Antibody recognition of a DUF7716 domain

The surface that this antibody Fv covers belongs to a DUF7716 domain-containing protein from Bacillota. It takes in a strongly acidic loop, a short stretch of strand, and helices and a further loop where aromatic and charged side chains lie together.

Target sequence: METEKYVRTPISLEQLFKLDTDMLDEHDLYAKKDIVKFDINTLVYLDDLIDVDDDTDDEIYPSFALNLNLQWLFSGQVISDIIVNTQHQLTNPTVNDYIKNFIYYHKHDCFITF

Starting Fv: VH: QVQLQESGAEVMKPGASVKISCKATGYTFDNPITEWVKQRPGHGLEWIGEIDADEGDTYYNEKFKGKATFTADTSSNTAYMQLSSLTSEDSAVYYCARRDELLQYWGQGTTLTVSS VL: DIELTQSPATLSVTPGDSVSLSCRASQSILMYLHWYQQKSHESPRLLIKYATQRMSGIPSRFSGSGSGTDFTLSINSVETEDFGMYFCQQKFNLPKTFGGGTKLEIK

Co-folded model of the target and the binder:
Amino acid sequence: METEKYVRTPISLEQLFKLDTDMLDEHDLYAKKDIVKFDINTLVYLDDLIDVDDDTDDEIYPSFALNLNLQWLFSGQVISDIIVNTQHQLTNPTVNDYIKNFIYYHKHDCFITF
Amino acid sequence: QVQLQESGAEVMKPGASVKISCKATGYTFDNPITEWVKQRPGHGLEWIGEIDADEGDTYYNEKFKGKATFTADTSSNTAYMQLSSLTSEDSAVYYCARRDELLQYWGQGTTLTVSS
Amino acid sequence: DIELTQSPATLSVTPGDSVSLSCRASQSILMYLHWYQQKSHESPRLLIKYATQRMSGIPSRFSGSGSGTDFTLSINSVETEDFGMYFCQQKFNLPKTFGGGTKLEIK
Repeated sequence: METEKYVRTPISLEQLFKLDTDMLDEHDLYAKKDIVKFDINTLVYLDDLIDVDDDTDDEIYPSFALNLNLQWLFSGQVISDIIVNTQHQLTNPTVNDYIKNFIYYHKHDCFITF
Repeated sequence: QVQLQESGAEVMKPGASVKISCKATGYTFDNPITEWVKQRPGHGLEWIGEIDADEGDTYYNEKFKGKATFTADTSSNTAYMQLSSLTSEDSAVYYCARRDELLQYWGQGTTLTVSS
Repeated sequence: DIELTQSPATLSVTPGDSVSLSCRASQSILMYLHWYQQKSHESPRLLIKYATQRMSGIPSRFSGSGSGTDFTLSINSVETEDFGMYFCQQKFNLPKTFGGGTKLEIK
């Protein structure tokens, strides 16, 4: 699936891991602030890279994410790295394995050990 | 202004236990994880582990299992680390750390001296 | 556990010198290597995240490079406030581990 077609549109975590990885590092990942737990059906958004004001340390959200009041999660590169990390640990990993690692990484700032 | 305030320096005898606190003020963190780090003079930094204050889940570096015990009190926004069966090897500075989306915050450090 | 080996243990330099600090991982950690500075009597401060990304407020004379197993922190034209300890940390697999550190000291 072409990543650029889904930029600034809601995609499920299941769909996220089916995107081609070539352009993921060009974007950051965002989600609604009211998400309590992430699962296979959780909707996320790819948007432009977040910036930080050098003087105040305030986050400068891209306008789409700001207008939807989204929270930043991490770089789109992390999705590619979840796939590589999971594949190094498991034979024939599933999308559910990738999502398990996604959930773990978001919480712990480190990849899961299977 | 965001601050992680740790409890004050401790002088303890071998075999005792000590509890170090880490209180977050001036900010509401969306990430519930508090990490703990040990620093001995000349020995660098060691990750002890972390606690999820919301769920109560704990994750320990195997080296510190049985030595460190994490707890948290969400009503006071405070995490705790208890060190048991103290030896001279436990003499160190202990840091807590938390992160937000793009930033990382560290406590000021708690100096623990274990001497007989 | 992923071991991080920092070298040299100590760098003695004069302000204005340019230096490179090495961190080597025992296995590939992709770009999940972070650099910290710790000045005397202070808490560590995150300088560089993900091998190359300078944190907000960090002077441009600091830069990071490398990937996989070999990483470098470069300080172009060392200033007096730069003296202290430098640590690398990996956050690729648990337990999160630090290198042994490099002390940057005045010659």

Every structure and outcome here is computed rather than measured, with effects on binding inferred from models of the complex and an assessment of their interfaces. Binder residues carry H: or L: for the heavy or light chain, target residues have no prefix, and each chain is numbered sequentially. Each round modifies the best design so far, initially the starting Fv, and is compared with it. Mutations carry forward only where stated.

1. H:D30G, H:L102V and L:S56A shorten an aspartate that grazes Q71, a leucine resting against I50, V52, E59 and W72, and a serine hydrogen-bonded to D57. The set is predicted to be severely damaging. Valine no longer reaches I50 or W72, and alanine loses the hydrogen bond, so poorer coverage of this region may contribute.

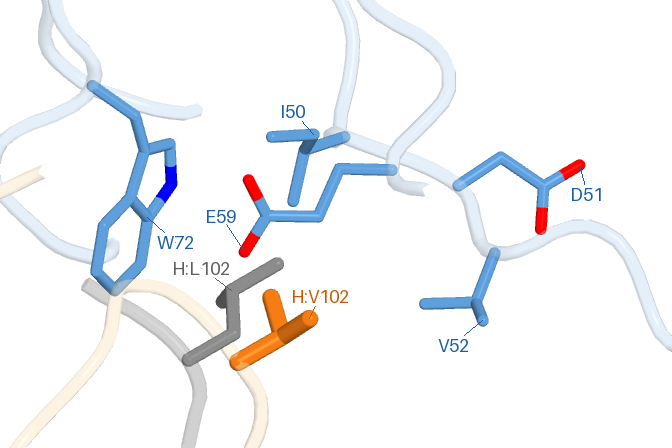
H:L102V beside I50, V52, E59 and W72, with the old side chain gray, the new one orange and target residues blue. Here and below, any dashes link polar atoms that lie close in one sampled model; the text counts only contacts that most of the models share.

2. H:D52Y replaces a salt-bridge partner of K107, L:Y32E a ring touching D81, Y105 and F111, and L:N93S a marginal contact. Together they are expected to hurt. The binder shifts, H:Y52 bonds to the K107 backbone, and L:E32 sits near the like-charged D81. Less favorable charge pairing is a plausible cause.

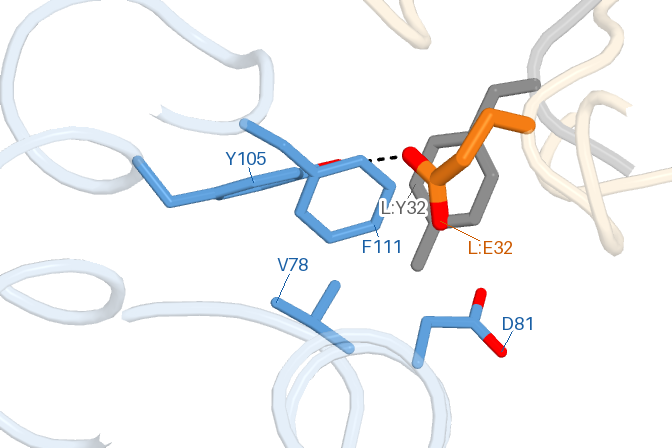
L:Y32E with D81, Y105 and F111.

3. H:E101R changes a glutamate that contacts Y61 and W72 close to E59. L:K91Q replaces a lysine paired with D109, and L:N93T a loosely engaged asparagine. The combination is predicted to be tolerated, with little net change. Arginine pairs with E59, glutamine bonds to the D109 backbone and threonine to T113, perhaps offsetting the lost contacts.

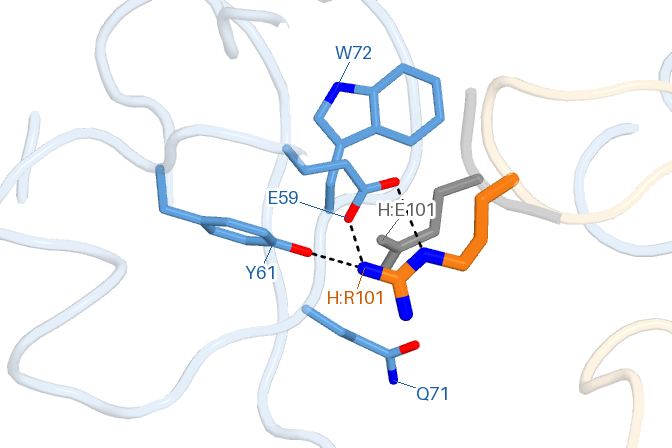
H:E101R with E59, Y61 and W72.

4. H:R99Q replaces an arginine that holds D109 and the K107 backbone, while H:E101I and L:Y32I alter residues hydrogen-bonded to Y61 and D81, respectively. This round is expected to hurt badly. Glutamine scarcely reaches D109, and the isoleucines keep only packing, against W72 and F111. The loss of polar partners probably matters.

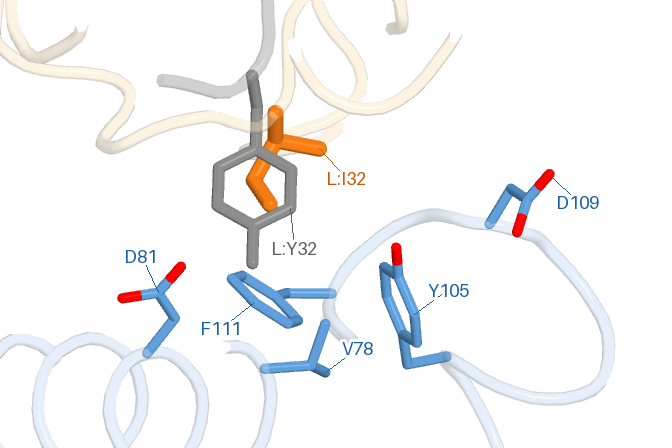
L:Y32I with D81, Y105 and F111.

5. H:E50T changes a hydrogen-bond partner of H108, H:R99Y the arginine on D109, and H:L103H a leucine skimming D57. These mutations are predicted to be damaging. Threonine loses the bond, tyrosine lies against D109, and histidine meets E59. The new packing apparently cannot make up for the missing salt bridge and hydrogen bonds.

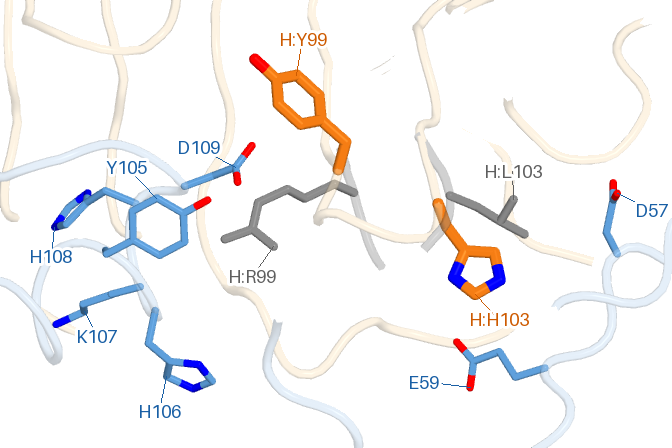
H:R99Y and H:L103H with D57, E59, K107 and D109.

6. H:E101N and H:L102F alter neighbors that both lean on W72, and L:N93V changes the asparagine lying loosely along C110 to T113. The models suggest a strongly damaging effect. Both heavy-chain residues still touch W72, but backbone sites on H108 and F111 lose their bonds to L:K96 and L:F92. These indirect losses may matter more than the local changes.

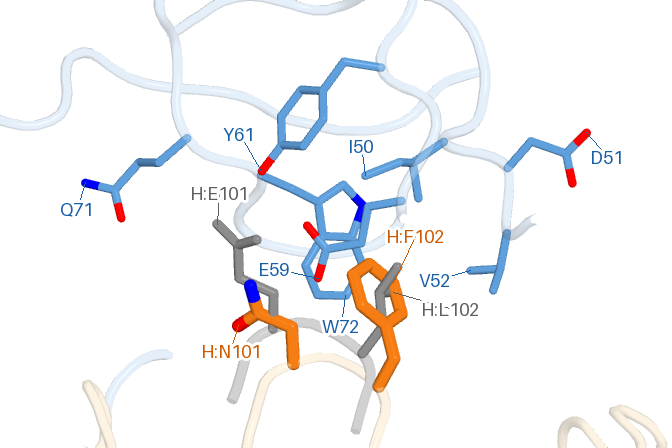
H:L102F and H:E101N with I50, E59 and W72.

7. H:I33E, H:Y59L and L:K91M replace residues touching K107, H108 and D109, respectively. The trio is expected to hurt considerably. Glutamate bonds to H108, but leucine hardly reaches it, methionine cannot pair with the charge of D109, and H:R99 releases the K107 backbone. Accumulated losses along this segment are the likely reason.

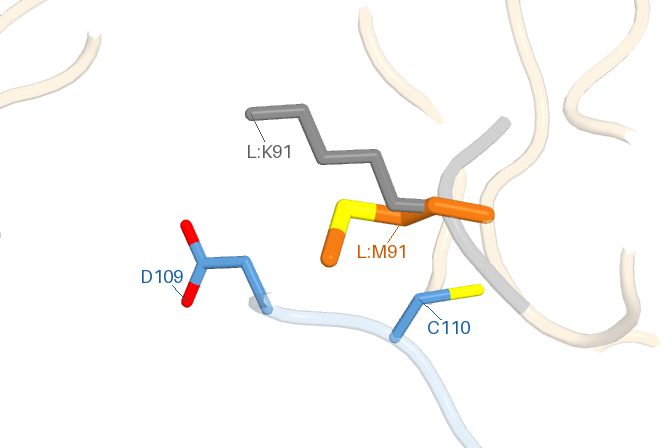
L:K91M with D109 and C110.

8. L:F92Y adds a hydroxyl to a residue that lies against F111 and shares a backbone hydrogen bond with it. This is predicted to be advantageous, and it is carried forward. Tyrosine preserves both contacts and bonds to N85. Because the mutation comes alone, the gain belongs to it, most likely through that added bond.

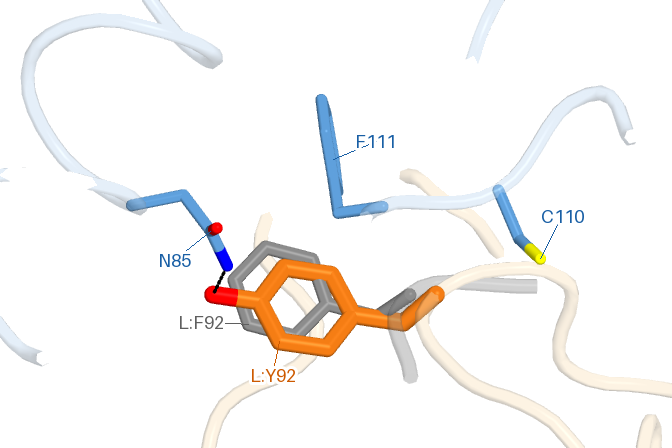
L:F92Y with N85 and F111.

9. H:E55G removes a side chain brushing K107, L:Y92A the ring spanning N85 and F111, and L:L94D a leucine on C110. The changes are expected to hurt. Alanine retains only the backbone bond, while aspartate stays on C110 and bonds to Y104. Losing the ring plausibly outweighs that addition.

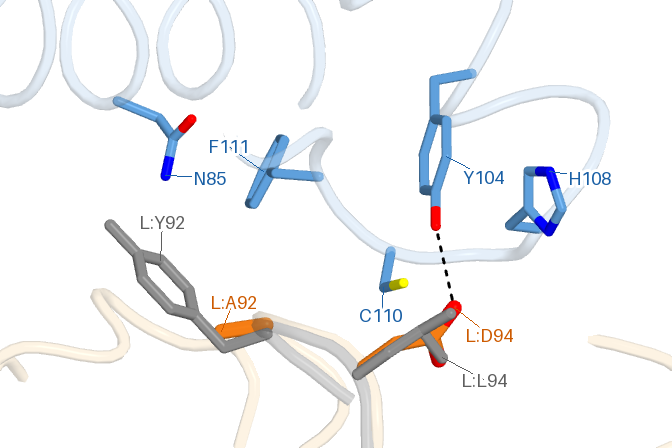
L:Y92A and L:L94D with N85, Y104, C110 and F111.

10. L:Y32Q and L:Y50L replace tyrosines bonded to D81 and Y105, respectively, and L:S56A trims a serine now only skirting the acidic loop. The predicted effect is roughly neutral. Glutamine bonds to both D81 and Y105, and L:M31 and L:Q53 gain contacts, which may compensate for the poorly engaged leucine.

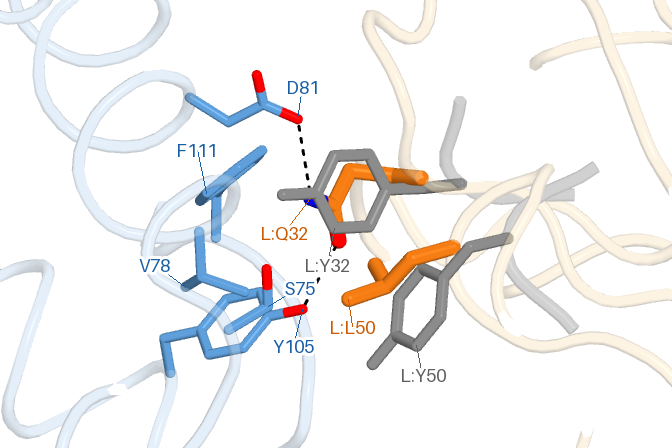
L:Y32Q and L:Y50L with D81, Y105 and F111.

11. L:K91Q, L:Y92F and L:L94G alter the partners of D109, N85 and C110, respectively. The result is predicted to be highly damaging. Glutamine trades the salt bridge for a backbone bond, phenylalanine touches N85 without bonding, and glycine makes little contact. Since L:K91Q is tolerated in round 3, its companions here probably contribute.

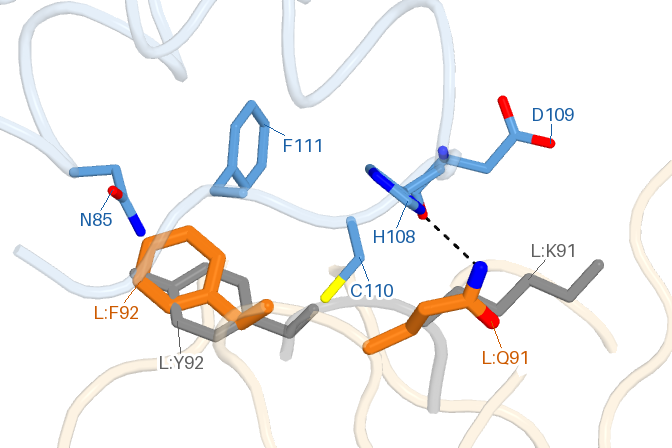
L:Y92F and L:K91Q with N85, D109, C110 and F111.

12. H:L102F, H:L103H and L:L94K replace leucines resting on the I50/W72 patch, D57 and C110, respectively. They are expected to help, and all join the best design so far. Phenylalanine keeps I50, E59 and W72, histidine only grazes E59, and lysine retains C110 while bonding to Y104 and H108. Lysine's reach is an appealing explanation, as the other mutations also appear in damaging sets, but its effect is not isolated.

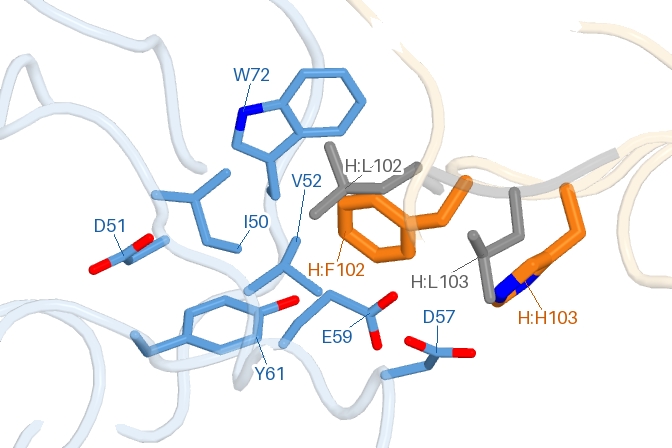
H:L102F and H:L103H with I50, D57, E59 and W72.

13. H:R99T and L:K91W replace both positive partners of D109, and L:K94N shortens the lysine on Y104, H108 and C110. A severely damaging effect is predicted. The binder repositions, threonine makes no lasting contact, tryptophan merely rests on D109, and asparagine keeps Y104 but loses H108. Leaving D109 without a countercharge is probably costly.

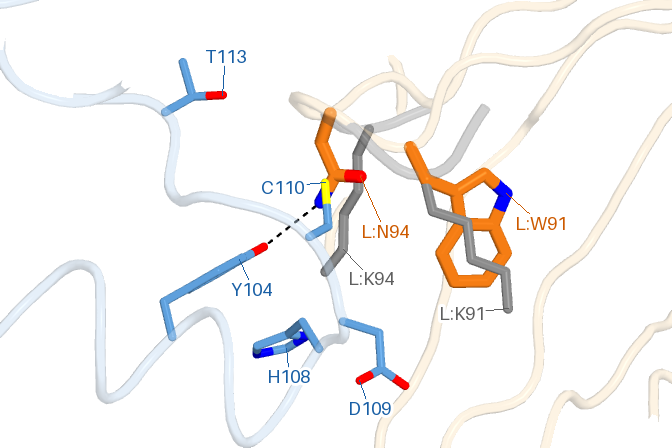
L:K94N and L:K91W with Y104, H108, D109 and C110.

14. H:R99K and L:K91E change the same partners of D109, while L:S56K lengthens a serine bonded to D57. This combination is expected to hurt greatly. L:K56 forms a salt bridge with D57, but H:K99 and L:E91 hardly engage D109. Positive charge alone at H:99 seems insufficient, at least with an acid at L:91.

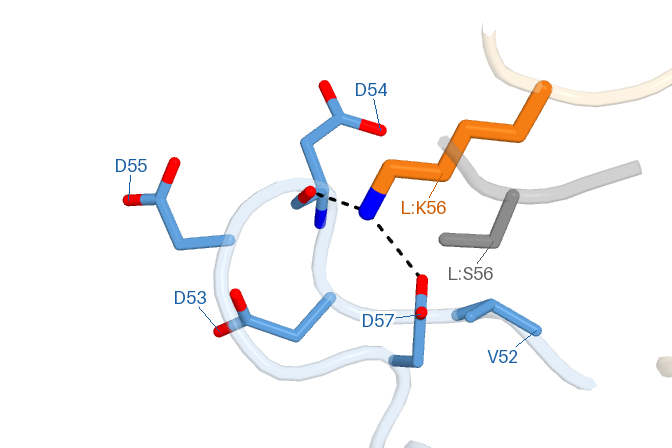
L:S56K with D54 and D57.

15. H:I33M changes a residue against K107, H:F102Y the ring on I50, E59 and W72, and L:Y32D the tyrosine on D81, Y105 and F111. The set is predicted to be advantageous and is kept. Methionine extends to H108, tyrosine preserves the ring's contacts, and aspartate leaves D81 but bonds to Y105. H:E101 also moves onto Q71 and H106. Broader engagement of Y105 to H108 may explain the gain, though no single mutation can be credited.

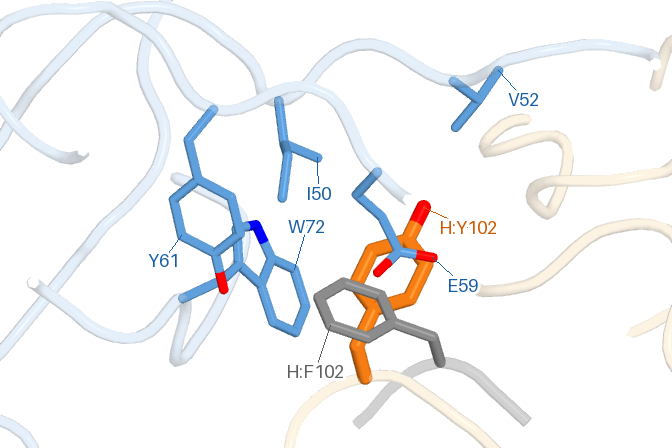
H:F102Y with I50, E59 and W72.

The best design overall combines H:I33M, H:L102Y, H:L103H, L:Y32D, L:F92Y and L:L94K. Its interface is modelled with confidence, and its predicted binding is far better than that of the starting Fv.

Final Fv: VH: QVQLQESGAEVMKPGASVKISCKATGYTFDNPMTEWVKQRPGHGLEWIGEIDADEGDTYYNEKFKGKATFTADTSSNTAYMQLSSLTSEDSAVYYCARRDEYHQYWGQGTTLTVSS VL: DIELTQSPATLSVTPGDSVSLSCRASQSILMDLHWYQQKSHESPRLLIKYATQRMSGIPSRFSGSGSGTDFTLSINSVETEDFGMYFCQQKYNKPKTFGGGTKLEIK

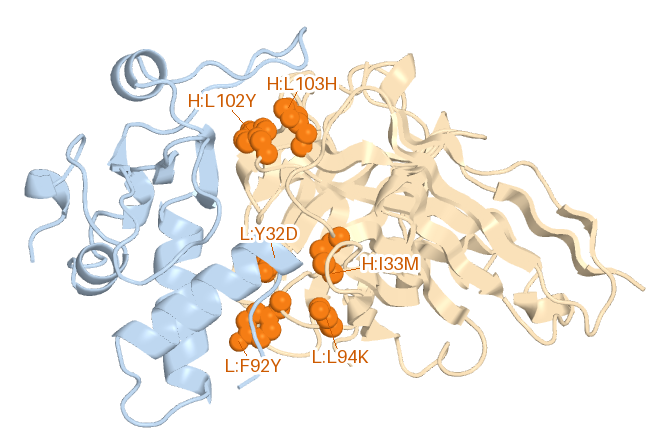
The final complex, with the target pale blue, the binder pale orange and side chains that differ from the start as orange spheres.

The predictions favor a binder centered on the target segment from K107 to F111. Arginine at H:99 and lysine at L:91 pair with D109, while acids at H:50, H:52 and H:55 meet H108 and K107. Tyrosine at L:92, linking F111 to N85, has the most direct support. Combined mutations also favor lysine at L:94, methionine at H:33 and a bulky side chain at H:102 that covers I50 and W72. L:32 need not be aromatic, since glutamine and aspartate both bond to Y105 in sets that hold level or improve, although glutamate near D81 occurs in a damaging one.

The models argue most consistently against replacing H:R99, as every set that does so fares worse. They also discourage hydrophobic or acidic residues at L:91 and small side chains at L:92, L:94 or H:102, with the caution that each of these is seen only alongside other mutations.